# Substitutions in a minibinder against a polyketide synthase dehydratase domain

The target is a polyketide synthase dehydratase domain-containing protein from Streptomyces clavuligerus.

Target sequence: GTPSPPPSPTVDPAVWPPAGAEPVAVDGVYERFAAAGFVYGPAFQGLTAVWRHGTDICAEARLPGEQQPDAVRYGLHPALLDSVLHSLAFGVLDDSEQDWLPFTWTGVRLHAVGASALRLRMTPTARNAVALTVTDPTGRPVASARSLVLRPVTPDRVHAAARGVGHG

Starting binder: MKIKIKVDGEEYDIEVDEDGNLDLVKPFGPITKKVLKKVLKKAREEAEKNGLSEHEKEKLLRTLELILPPQ

All structures and binding outcomes here are computed predictions, and none comes from an experiment.

## 1. Lys26, Phe28 and Lys59

The binder's Lys26 pairs its backbone with the target's Phe103, Phe28 rests on the target's Leu101 and Arg157, and Lys59 sits near the target's Arg109. Is p.Lys26Leu/p.Phe28Gly/p.Lys59His predicted to hold onto the target as well as the starting design?

Yes, and even better, so it becomes the baseline. Leu26 keeps the backbone bond and adds contact with the target's Pro102, Phe103 and Trp105, while Gly28 loses touch. His59 meets the target's Arg109 and Leu110, hydrogen-bonding to the latter's backbone. Added nonpolar contact and relief of charge repulsion could both contribute.

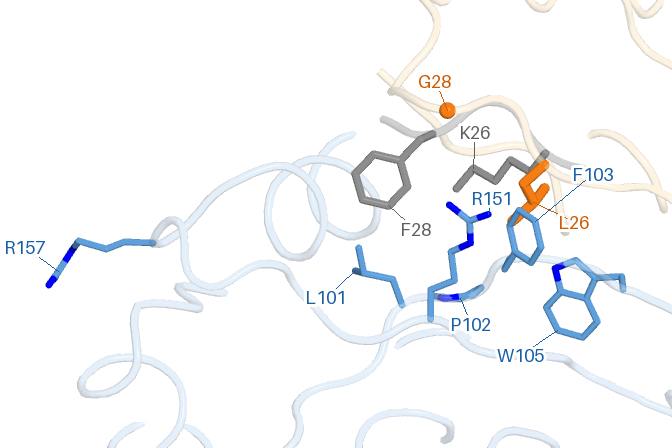
The p.Lys26Leu/p.Phe28Gly substitutions near the target's Leu101, Phe103, Trp105 and Arg157, with old side chains gray, new ones orange and target residues blue. In every panel, a dashed line is a polar contact in that particular model; the discussion ignores those that don't recur across predictions.

## 2. Val25 and Pro30

The binder's strand residue Val25 touches the target's Phe103 and Thr104, while its loop residue Pro30 has no steady partner. Assume p.Val25Ile/p.Pro30Arg were introduced. Is binding predicted to drop?

Yes, sharply. Ile25 keeps only Phe103, and Arg30 finds no partner. Elsewhere the binder gains contacts with the target's Tyr74 and Val108, so the contacts hardly explain so large a loss.

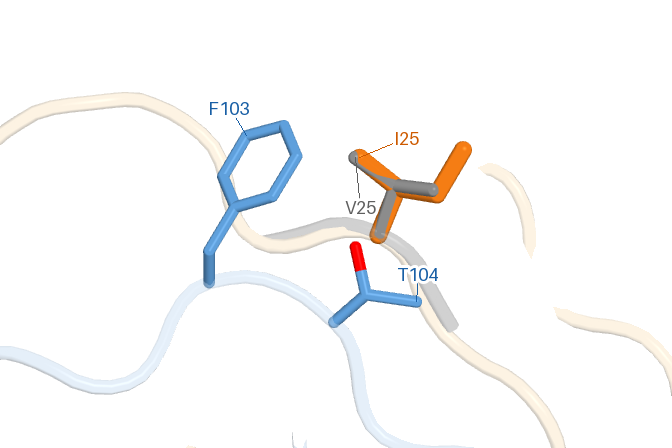
The p.Val25Ile substitution beside the target's Phe103 and Thr104.

## 3. Lys37 and Lys57

Neither of these lysines, one in each binder helix, steadily touches the target. Would you call p.Lys37Glu/p.Lys57Val better, worse or a tie?

The prediction is a tie, and the baseline stays. The new residues make no steady contact either, which probably explains why the change in charge matters little.

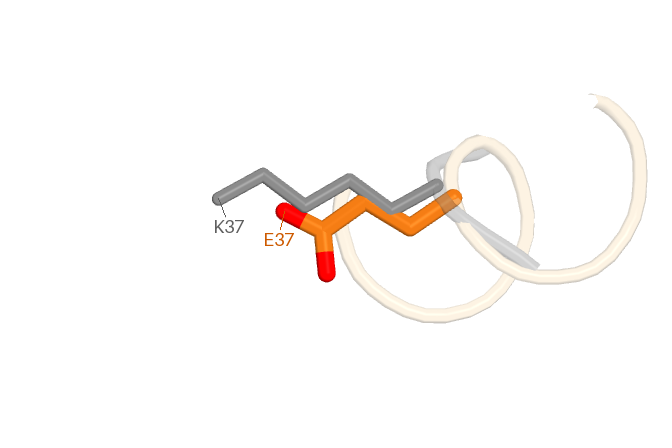
The p.Lys37Glu substitution, with no target residue close enough to draw.

## 4. Asn21, Val25 and Gln71

The binder's Asn21 lies against the target's Gly107 and Arg109, Val25 against Phe103 and Thr104, and the terminal Gln71 grazes the target's His167. Does p.Asn21His/p.Val25Gln/p.Gln71His improve predicted binding?

No, it is a regression. His21 keeps both partners, and His71 only brushes the target's tail. Gln25, like Ile25, loses Thr104. Valine may suit this strand better, though neither variant tests it alone.

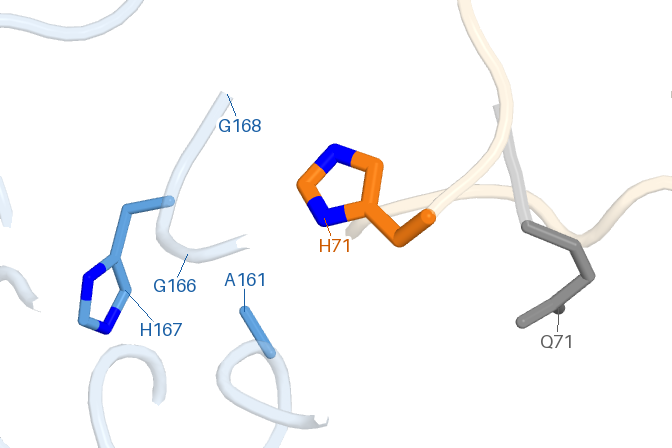
The p.Gln71His substitution near the target's Ala161, Gly166, His167 and Gly168.

## 5. Leu24 and Leu66

The binder's Leu24 pairs its backbone with the target's Trp105, and Leu66, in the second helix, nestles against the target's Leu76 and Leu81. Is p.Leu24Glu/p.Leu66Lys expected to hold on as well as the baseline?

No, far less well. The complex cannot be modelled reliably. Both substitutions put charge in nonpolar surroundings, where losing contact with water is likely to be costly.

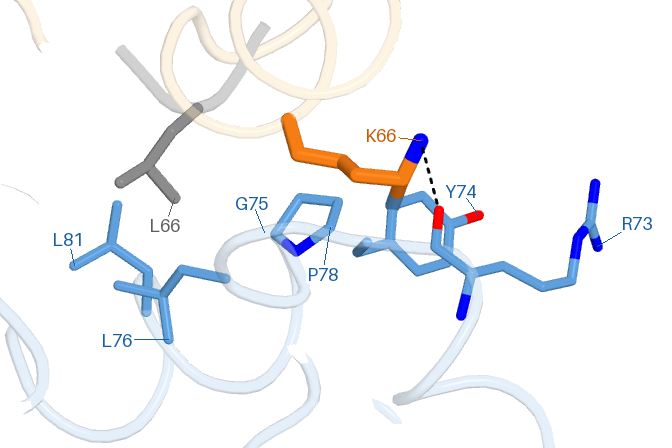
The p.Leu66Lys substitution near the target's Leu76, Pro78 and Leu81.

## 6. Pro30 and Leu66

The binder's Pro30 has no steady partner, and Leu66 touches the target's Leu76 and Leu81. Suppose we introduce p.Pro30Arg/p.Leu66Ala. Does predicted binding drop?

No, it rises greatly, and this is the new baseline. Arg30 forms a salt bridge with the target's Asp82 and touches its Gly164, while Ala66 keeps only Leu76. The binder's Pro70 gains the target's Phe44, and Val25 loses Thr104, so that contact seems dispensable.

Arg30 made no bridge in variant 2. Perhaps the smaller Ala66 lets the binder settle so that the arginine can reach, although alanine is never tested alone.

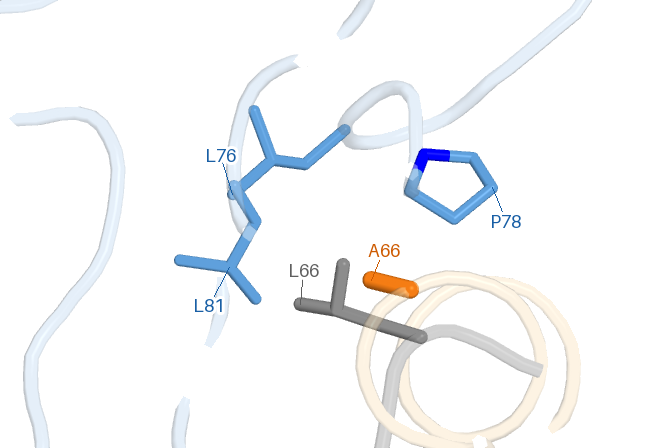
The p.Leu66Ala substitution beside the target's Leu76, Pro78 and Leu81.

## 7. Arg62 and Pro70

The binder's helical Arg62 lies against the target's Gly75 and Val113, and its loop residue Pro70 against Phe44 and Pro78. Is p.Arg62Gln/p.Pro70Gly better, worse or level?

Level, by prediction, so the baseline stands. Gln62 keeps only Gly75, and Gly70 has no steady contact. The lost contacts appear to contribute little.

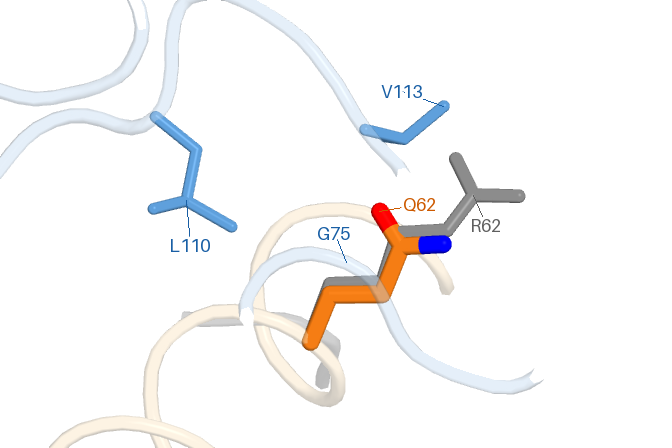
The p.Arg62Gln substitution near the target's Gly75, Leu110 and Val113.

## 8. Asp23 and Gln71

The binder's strand residue Asp23 touches the target's Thr106 and hydrogen-bonds to the backbone of Gly107. The binder's Gln71 now rests on the target's Gly164. Is p.Asp23Trp/p.Gln71Tyr a predicted improvement?

No, a large regression. Trp23 touches Thr106 and Gly107 without the hydrogen bond, Tyr71 adds the target's His167, and the binder's Pro70 loses Phe44. Aromatic bulk may be a poor trade for a well-placed hydrogen-bond acceptor.

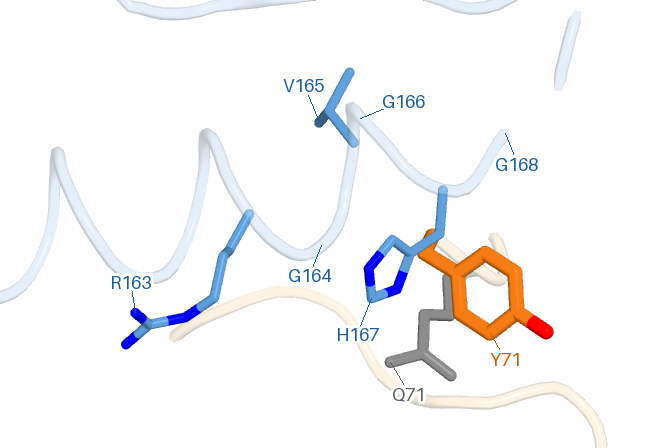
The p.Gln71Tyr substitution beside the target's Arg163 through Gly168.

## 9. Asp23 and Lys33

The binder's Asp23 bonds to the target's Gly107, whereas Lys33, in the first helix, has no steady contact. Should we expect p.Asp23Tyr/p.Lys33His to hold on as well as the baseline?

No, it is predicted to bind far less well, and no trustworthy placement emerges. Losing the aspartate is the likelier cause, since Lys33 has no contact to lose.

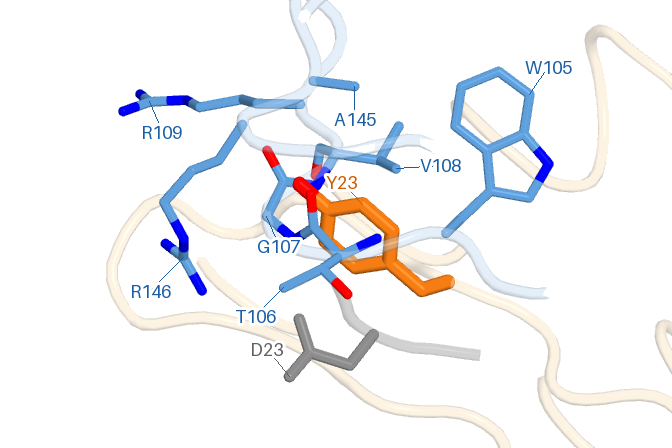
The p.Asp23Tyr substitution, laid onto the baseline's pose, near the target's Thr106, Gly107 and Arg146.

## 10. Leu22, Leu24 and Thr63

The binder's Leu22 pairs its backbone with the target's Gly107 and Val108, Leu24 does so with Trp105, and Thr63 touches Val108. Assume p.Leu22Ile/p.Leu24Val/p.Thr63Leu were introduced. Is binding predicted to fall?

Yes, it falls. Yet the backbone bonds all survive, and the binder's Leu63 and His59 both gain side-chain contact with the target's Leu110. These contacts do not explain the loss.

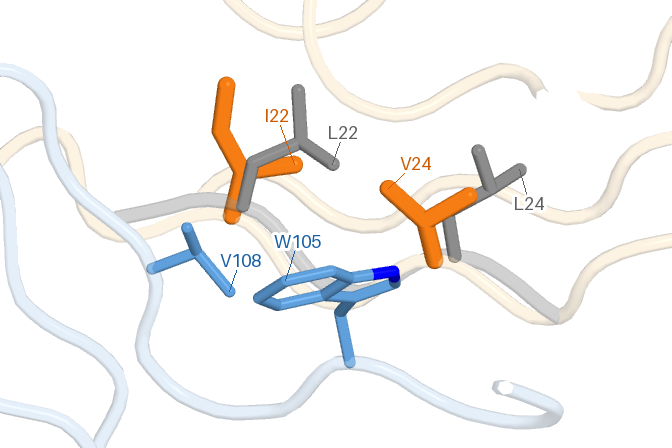
The p.Leu22Ile/p.Leu24Val substitutions beside the target's Trp105 and Val108.

## 11. Ala66 and Pro70

The binder's Ala66 touches the target's Leu76, and Pro70 meets Phe44 and Pro78. Where does p.Ala66His/p.Pro70Tyr fall: better, worse or tied?

Far worse, by prediction, with no dependable model of the complex. A polar ring at 66 may fit poorly against the target's leucines, though Tyr70 could also be responsible.

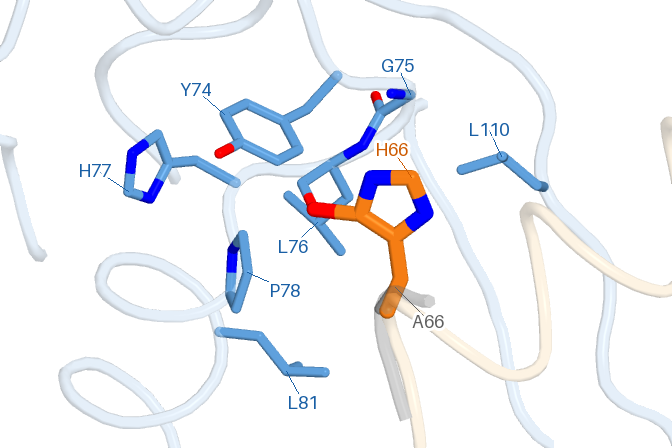
The p.Ala66His substitution near the target's Leu76, Pro78 and Leu81.

## 12. Asp19 and Lys33

In the binder, the loop backbone at Asp19 hydrogen-bonds to the target's Arg109, and Lys33 has no steady partner. Does p.Asp19Ser/p.Lys33Leu improve modelled binding?

No, it is a large step back, and the binder shifts on the target. Ser19 loses contact, while Leu33 pairs its backbone with the target's Arg73. Removing a negative charge near Arg109 might loosen the original arrangement, but either substitution could drive the shift.

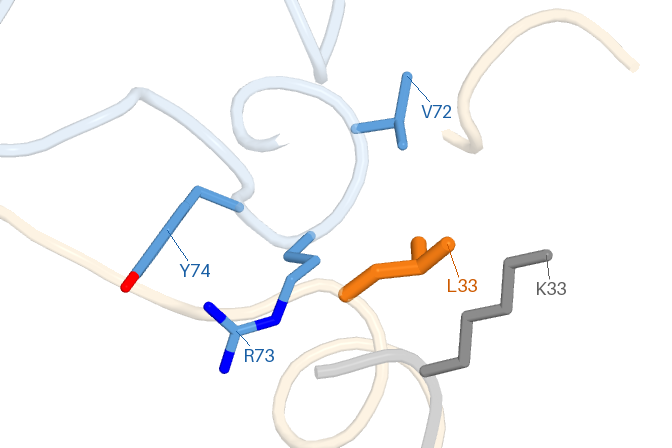
The p.Lys33Leu substitution near the target's Val72, Arg73 and Tyr74, with the old binder laid onto the new pose.

## 13. Arg62 and Pro70

The binder's Arg62 touches the target's Gly75 and Val113, and Pro70 touches Phe44 and Pro78. Is p.Arg62Lys/p.Pro70Asp predicted to keep its hold?

No, it holds far less well. Lys62 keeps only Gly75, Asp70 lies near the target's Asp82, and the binder's His59 loses Arg109. Since Gln62 and Gly70 were tolerated together, repulsion between the two aspartates is the likeliest explanation.

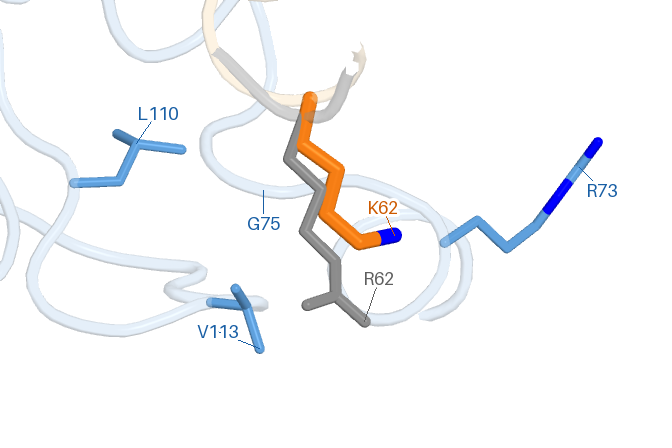
The p.Arg62Lys substitution near the target's Arg73, Gly75 and Val113.

## 14. Asp23 and Ala66

The binder's Asp23 bonds to the target's Gly107, and Ala66 rests on the target's Leu76. With p.Asp23Tyr/p.Ala66Asp, would predicted binding drop?

Yes, steeply, and the binder cannot be placed with confidence. Removing the hydrogen-bonding carboxylate and putting a charge against leucine could each suffice.

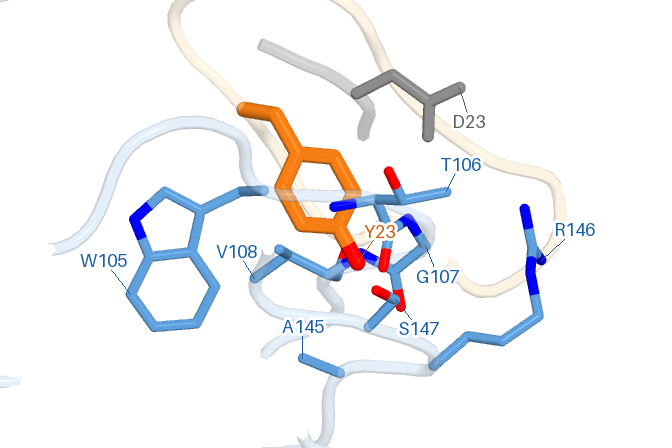
The p.Asp23Tyr substitution, laid onto the baseline's pose, near the target's Trp105, Thr106 and Gly107.

## 15. Leu22 and His59

The binder's Leu22 pairs with the target's Gly107 and Val108, while His59 touches the target's Arg109 and bonds to the backbone of Leu110. Is p.Leu22Val/p.His59Tyr better, worse or a tie?

It is predicted to be better and becomes the baseline. Val22 keeps the backbone pairing. Tyr59 keeps the hydrogen bond and now leans on Leu110 instead of Arg109. Valine's preference for strands may help, although Ile22 shares it and came in a weaker variant. Tyrosine's larger ring is another candidate.

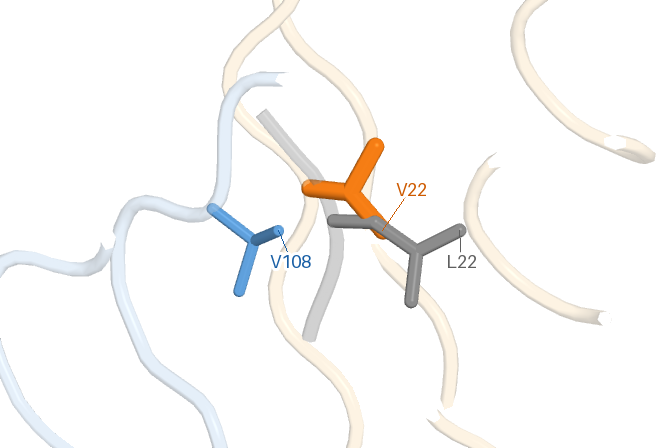
The p.Leu22Val substitution beside the target's Val108.

## 16. Asp23 and Ile67

The binder's Asp23 bonds to the target's Gly107. Its Ile67 lies against the target's Trp105 and Val108, with its backbone hydrogen-bonded to Trp105. Does p.Asp23Asn/p.Ile67Arg represent a predicted improvement?

No, a severe regression, with no reliable bound arrangement. Arginine probably suits that nonpolar surface poorly, so we cannot tell whether asparagine alone could replace the aspartate.

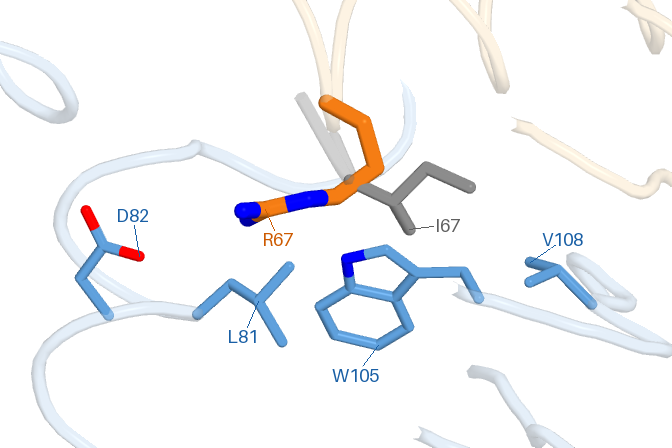
The p.Ile67Arg substitution near the target's Leu81, Asp82, Trp105 and Val108.

## What this target wants

The best design is variant 15, carrying p.Leu22Val/p.Lys26Leu/p.Phe28Gly/p.Pro30Arg/p.Lys59Tyr/p.Leu66Ala. It is predicted to bind far better than the start, with a confidently modelled interface.

Final binder: MKIKIKVDGEEYDIEVDEDGNVDLVLPGGRITKKVLKKVLKKAREEAEKNGLSEHEKEYLLRTLEAILPPQ

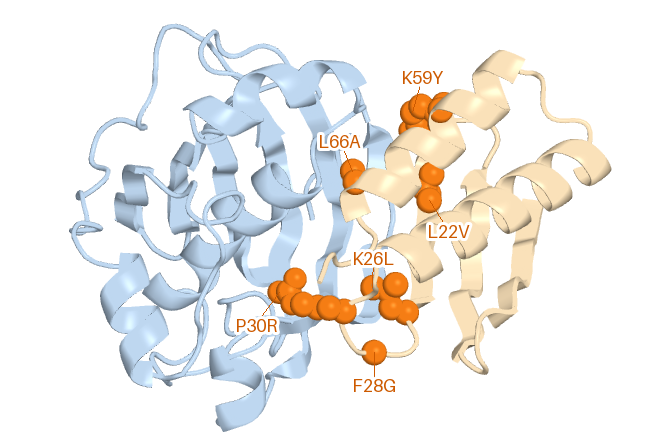
The final complex, with the target pale blue, the binder pale orange and side chains that differ from the start as orange spheres.

The predictions favor a binder strand that pairs with the target between Phe103 and Val108, using nonpolar Val22, Leu24 and Leu26, with Asp23 bonding to the target's Gly107. They also favor an arginine at binder position 30 that can reach the target's Asp82. On the second helix, they favor a hydrogen-bonding ring at 59 beside the target's Leu110, a small alanine at 66 against Leu76, and isoleucine at 67 against Trp105 and Val108.

Binder positions 37 and 57 look tolerant, as do 62 and 70 within limits. The predictions argue against replacing Asp23, placing charge at 24, 66 or 67, and putting an acidic residue at 70 near the target's Asp82. Because substitutions always came in groups, each of these preferences remains an inference.